Editing a minibinder against a YqaJ viral recombinase domain

The surface that the binder covers combines a helical face, rich in aromatic and aliphatic side chains, with neighbouring strands and loops that carry several charged groups. It belongs to a YqaJ viral recombinase domain-containing protein from Rotaria, of which the sequence shown may be one domain.

Target: MIFYSHSSLDGVCSTTYPCGLVVDPTTPYICCSPDAVIMEKANNIISYGILECKCVFSEPGAIWDDLIHGREHFCLERYSGRLRLRPGHPYYYQLIALMGILDLPWVDICIMKNEEIYIERLINDENVWFTVKEKLTNFFFKFFLPEIIKSD

Starting binder, 94 residues: ELSLSDLILAADLVPFLDDDKEILLISFKFDEDEKEKLTEVLVESFSESLGKDVKVEIDDSDPDFIIVTFTFSDDDGDGDDEKFIIFIEKPKPR

In silico complex, binder last:
């Protein structure tokens, strides 16, 4: 396991706290398991966010563009010459849900391959979270509640 | 033995925003052997719950995801088949 550490490279200090299963307080059938919560201190300002790590498969010697071009569902893309998380990828919506359930303003997603790391910070979007939460609620009552009742 | 309700408590479930499909990401904290059983239980349970002529396609070619597509043919005849897609994260080698 690679530990996320963001020491004073940019004058920023961070501490990570492992996190277990977190249940949304108003909809207890919605939960998440982030890899960690980050306390970030910069210029005497403390903020809290989320760390989520994703290990992706990579052939030896492959570069990010090999994965982007060769895989239909790869989570990163090139946009204006720079890497970014694909806005429509499942991981984007997972990160929105992490921030919504924990009520935190940002998440660092860390994509790792063969010891190379790409990190991107995403900012919470409450409108997207509202849509995600409604879809999860509808999905739960349509598919999971009947199955729970049947397994009795 | 693992049931669908046990899977719900152990997984991150996240839908996509896609106009034509309902897409679900399932991220499990189980080891590799249990993920195979989980996939089989999910496919069987969703097929039973959907209750229609459901075509199931399993795509295991992606190195990071098992992708299960459920395609429904509805007698209402809207012209397009409805799809429900599940992304299951494969175990990470760390």

All structures and effects reported here are computed, not measured. In each round a script edits the best design so far, called the template, and the variant is compared with it.

Round 1 makes I8L in the binder's first helix, and predicted affinity is essentially unchanged. Leucine lies against the target's Phe144 as isoleucine did, although binder Leu4 loses contact with that ring. The site appears to accept either isomer, and the template keeps Ile8.

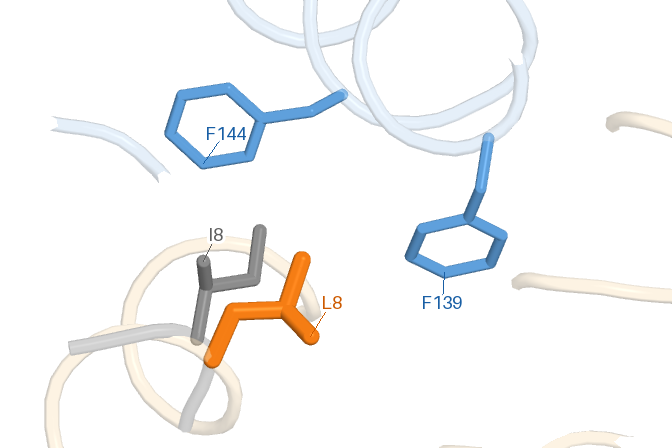
I8L beside the target's Phe139 and Phe144, with the old side chain gray, the new one orange and target residues blue. Only one of the repeated predictions is pictured each time, with dashes for its possible hydrogen bonds; the description keeps to bonds found in a majority of the models.

With L25F in the second strand, round 2, computed binding goes up. Both side chains meet the target's Pro90, Tyr91 and Gln94, so the gain probably reflects a broad ring covering this patch more fully than leucine. Binder Leu17 loses contact with target Tyr93 and Thr131, but the variant still becomes the template.

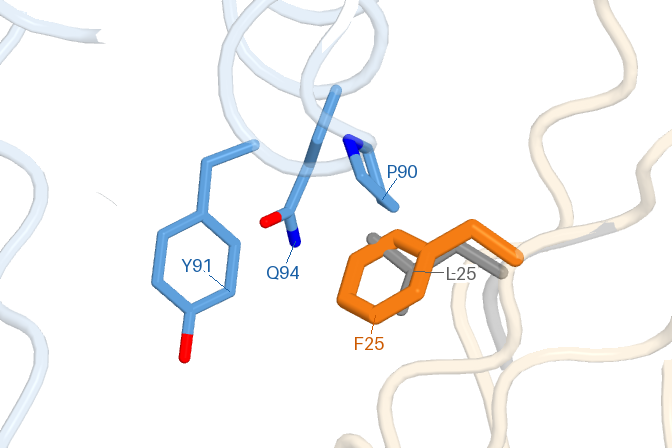
L25F with the target's Pro90, Tyr91 and Gln94.

Round 3 introduces the loop edit K29A, and predicted affinity decreases. The lysine only grazes target Ser33 in this template, and alanine has no stable contact. That small difference hardly explains the result, but the lysine pairs with target Asp35 in the starting model, so its charge may matter. Lys29 stays.

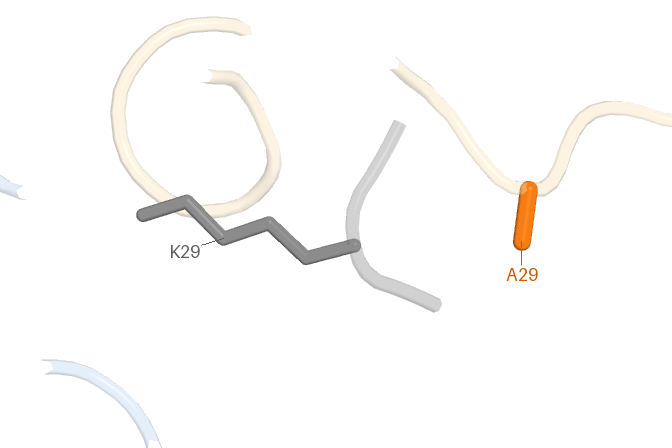
K29A with the old binder overlaid on the new pose, and no target residue near enough to draw.

Round 4 combines D12Q/F16D/F87E, and computed binding goes down sharply. The variant cannot be placed reliably on the target. In the template's first strand, Asp12 touches target Cys32 and hydrogen-bonds to Gln94 and the Ser33 backbone, while Phe16 rests on target Pro90 and Tyr93. Binder Phe87, in the fifth strand, covers target His73 and Pro90. Replacing two rings with acids plausibly strips away hydrophobic contact, though the three effects cannot be separated. The template is retained.

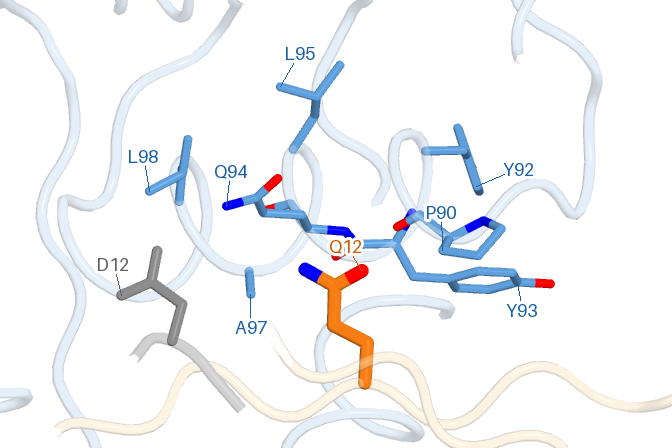
D12Q in the variant overlaid on the earlier pose, with target residues including Pro90, Tyr93, Gln94 and Leu98.

In round 5, P15A/S49Q/F84I increases predicted affinity. Ala15, in the first strand, keeps the proline's contacts with target Lys135 and Leu136. Gln49, in the second helix, touches target Phe143 as serine did and adds a hydrogen bond to its backbone. Ile84, in the fifth strand, meets target Phe139 and Phe143, whereas the old ring only brushed Phe139. Binder Phe46 also gains contact with target Phe144. The set seems to fit this aromatic cluster more closely, but no single edit can be credited. All three enter the template.

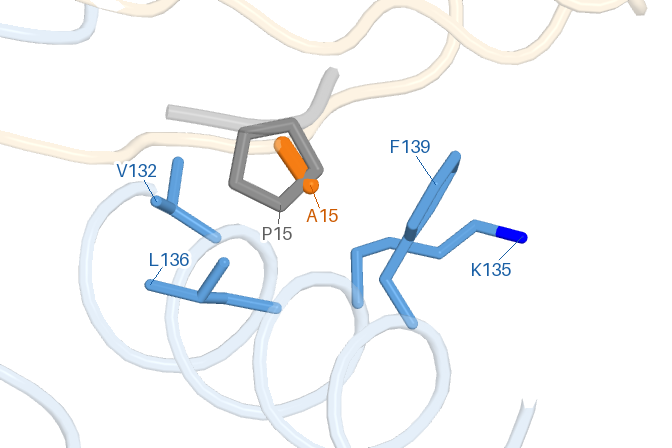
P15A with the target's Val132, Lys135, Leu136 and Phe139.

Computed binding goes down with E22L, the second-strand edit of round 6. The glutamate's salt bridge to target Lys135 gives way to a leucine contact with Phe139, while binder Ile84 loses its own contact with that ring. The new hydrophobic contact apparently does not repay these losses, so Glu22 remains.

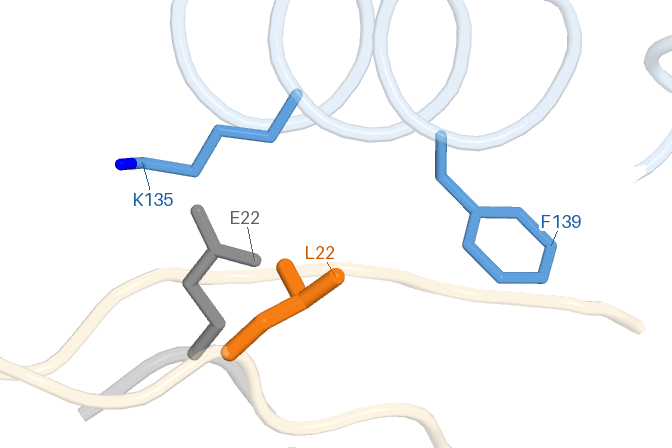
E22L with the target's Lys135 and Phe139.

Round 7 tests L4V/F16S/E22Y, and predicted affinity decreases. Val4, in the first helix, preserves leucine's contacts with target Phe144 and Glu147. Ser16 keeps target Tyr93 and gains a backbone hydrogen bond to Lys135, but gives up Pro90. Tyr22 trades the salt bridge for contacts with target Lys135, Phe139 and Phe143 and a hydrogen bond to Asn138. Losing the acid or the ring at 16 may outweigh these additions, and the set is dropped.

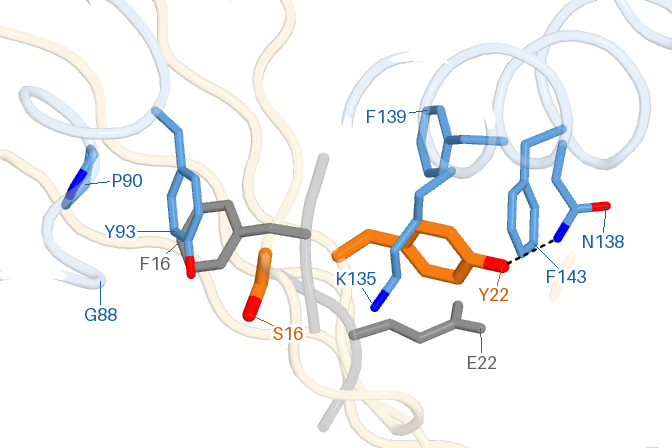
E22Y and F16S with target residues including Pro90, Tyr93, Lys135, Asn138, Phe139 and Phe143.

Round 8 places K92H in the binder's C-terminal loop, and computed binding goes up. Lysine touches only target Cys55, whereas histidine spans Cys55, Val56 and Phe57. A compact ring probably suits this largely nonpolar stretch better than a flexible, charged chain. Binder Arg94 also gains a salt bridge to target Asp35 and a contact with Cys55, and binder Leu13 reaches target Phe144. His92 is carried forward.

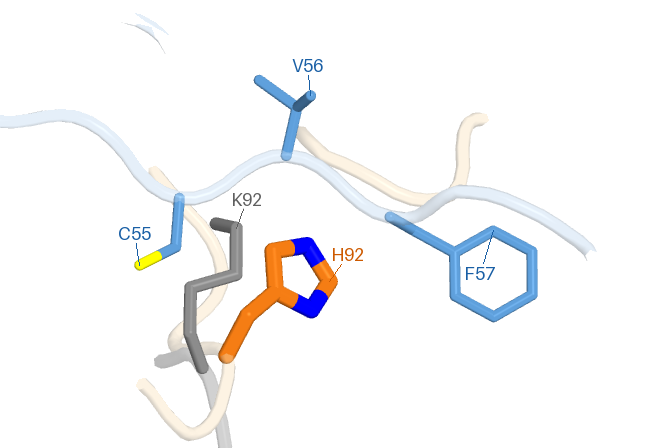
K92H with the target's Cys55, Val56 and Phe57.

Predicted affinity decreases in round 9, which makes I85W in the fifth strand. Neither side chain has a lasting target contact, but binder Lys29 loses its hydrogen bond to the backbone of target Ser33. The bulky indole may act indirectly by disturbing the binder's own packing. Ile85 is kept.

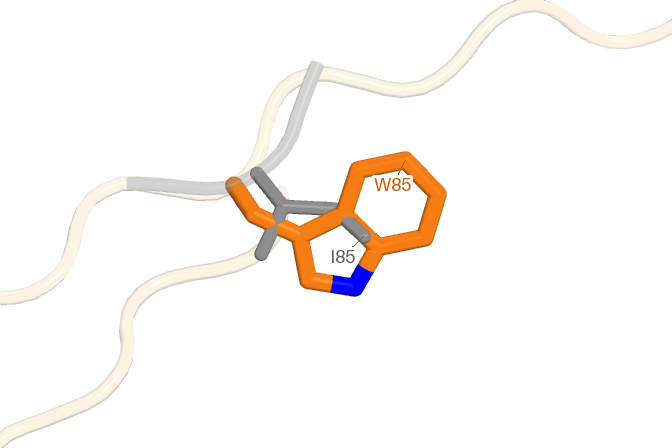
I85W, with no target residue near enough to draw.

K90Y, in round 10, leaves computed binding about level. This loop position stays clear of the target with either residue. Elsewhere, binder Glu22 regains its salt bridge to target Lys135, while binder Ser27, Lys29 and His92 each lose an interaction. The edit is not adopted.

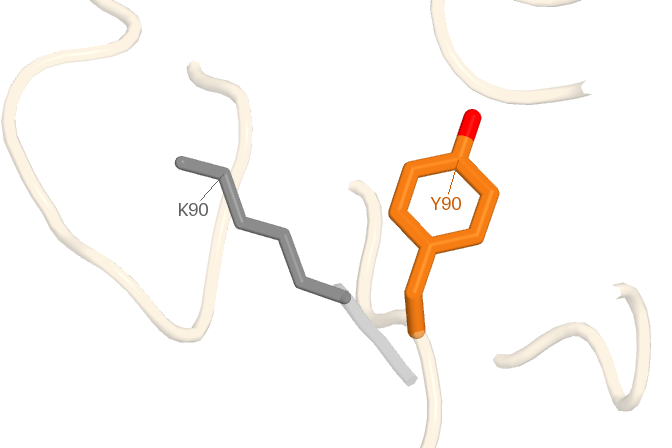
K90Y, with no target residue within drawing range.

Round 11 applies F16I/L17A/E89L, and predicted affinity decreases steeply. In the first strand, Ile16 still meets target Pro90 and Tyr93, and Ala17 still meets Lys135. In the fifth strand, Glu89 had formed a salt bridge with target Lys54 and a hydrogen bond with Tyr91; leucine can make neither and merely skims Tyr91. Binder Asp12 also loses target Cys32 and Ser33. The missing polar bonds are a likely cause, though no variant isolates them. The template stands.

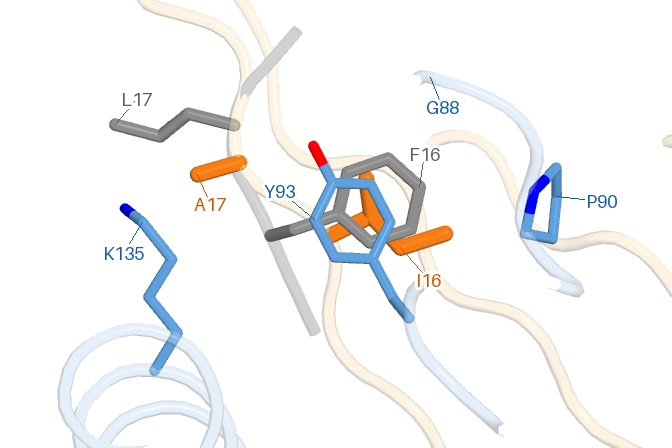
F16I and L17A with the target's Gly88, Pro90, Tyr93 and Lys135.

In round 12, L17P has little effect on predicted affinity. Proline touches target Tyr93 and Thr131 in place of leucine's contact with Lys135, and the backbone of binder Asp18 gains a hydrogen bond to that lysine. These exchanges may roughly cancel. The template keeps Leu17.

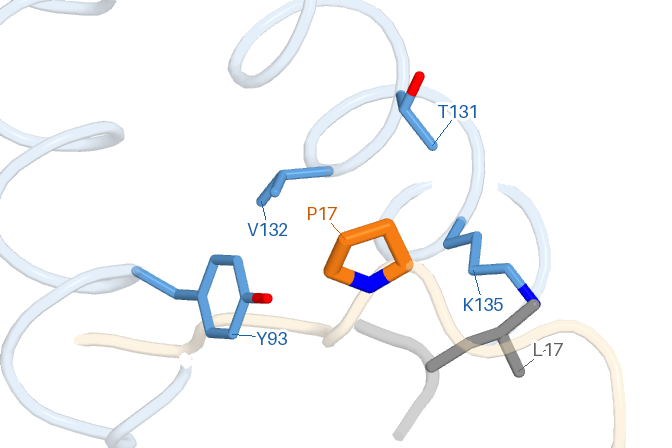
L17P with the target's Tyr93, Thr131, Val132 and Lys135.

Round 13 makes I23F in the second strand, and computed binding goes down. Isoleucine has marginal contact with target Phe139, and phenylalanine has no steady partner. Binder Ser27 and Lys29 lose their hydrogen bonds to target Gln94 and Ser33, and binder Val14 loses target Val132. The added bulk may shift the sheet, and the edit is discarded.

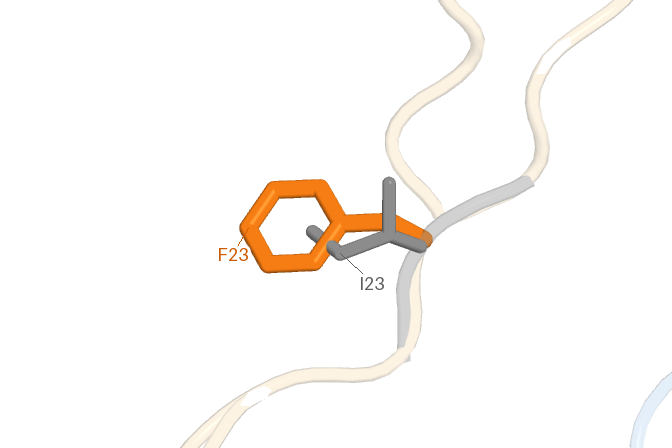
I23F, with no target residue close enough to show.

For S3N, near the binder's N terminus in round 14, predicted affinity stays about the same. Neither polar side chain engages the target consistently. Binder Lys29 gains a salt bridge to target Glu52 without evident benefit, and Ser3 is retained.

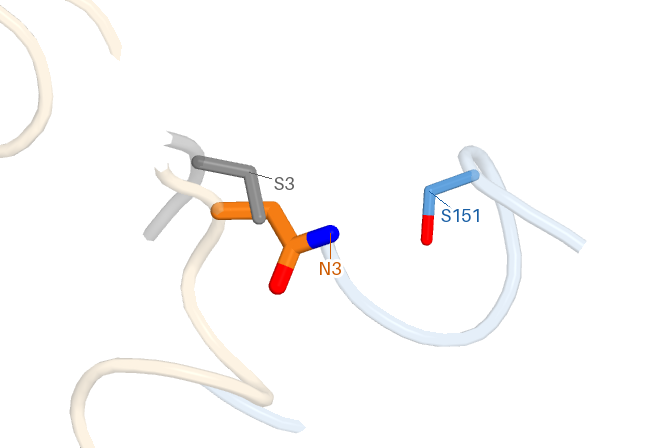
S3N with the target's Ser151.

Round 15 combines F25G/K29R/F46M, and computed binding goes down by a wide margin. Gly25 loses all the ring's contacts with target Pro90, Tyr91 and Gln94. Arg29 keeps the hydrogen bond to target Ser33, but pairs with Glu52 instead of Asp35 and sits near the like-charged Lys54. Met46, in the second helix, retains target Phe139 and Phe143 but not Phe144. Binder Asp12 also loses target Cys32 and Gln94. Emptying position 25 is a plausible contributor given round 2, although all three edits may share the cost. None is kept.

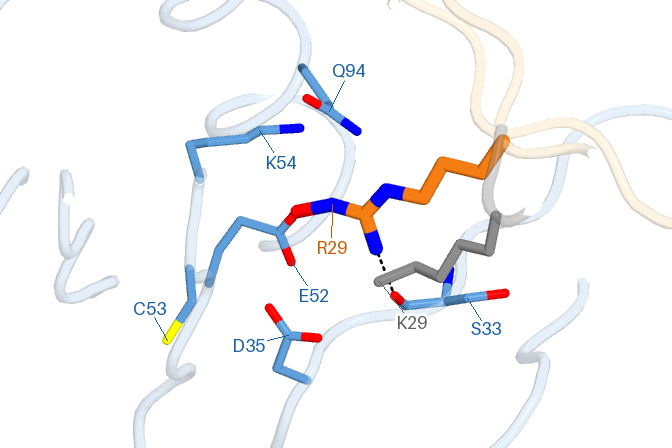
K29R with the target's Ser33, Asp35, Glu52, Cys53, Lys54 and Gln94.

The best design is the template from round 8, carrying P15A/L25F/S49Q/F84I/K92H. Its predicted affinity is far above that of the starting binder, and its interface is modelled with confidence.

Final binder: ELSLSDLILAADLVAFLDDDKEILFISFKFDEDEKEKLTEVLVESFSEQLGKDVKVEIDDSDPDFIIVTFTFSDDDGDGDDEKIIIFIEKPHPR

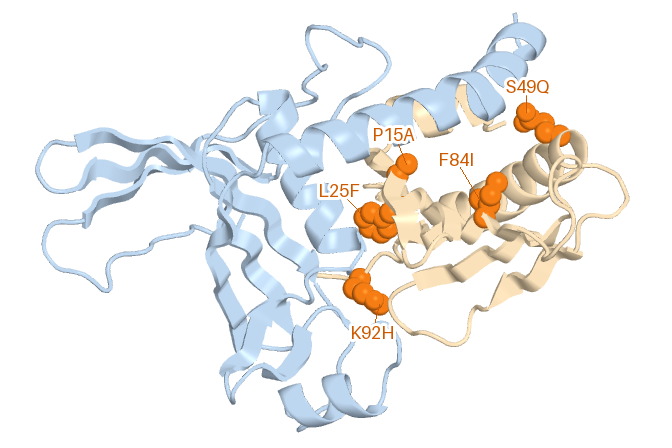
The final complex, with the target pale blue, the binder pale orange and side chains that differ from the start as orange spheres.

The predictions favor hydrophobic coverage of two helical patches on this target. Around its Pro90, Tyr91 and Tyr93, they favor rings at binder positions 25, 16 and 87, with only Phe25 supported by a single edit. Its Phe139, Phe143 and Phe144 are covered by binder Phe46 and aliphatic residues such as Ile8, Leu13, Leu24 and Ile84; Ile84 is favored as a set with Ala15 and Gln49. Along the target's Cys55 to Phe57, histidine at binder position 92 is preferred to lysine.

The predictions also favor keeping the surrounding polar partners: binder Asp12 for target Ser33 and Gln94, binder Lys29 and Arg94 for target Asp35, binder Glu89 for target Lys54 and Tyr91, and binder Glu22 near target Lys135. The evidence for Asp12 and Glu89 comes from combined edits, and Arg94 is untested. Changes to avoid, on the same computed basis, are trading interface rings for acids or glycine, replacing these charged residues with nonpolar ones, and adding aromatic bulk at binder positions 23 and 85, where it finds no target surface to cover.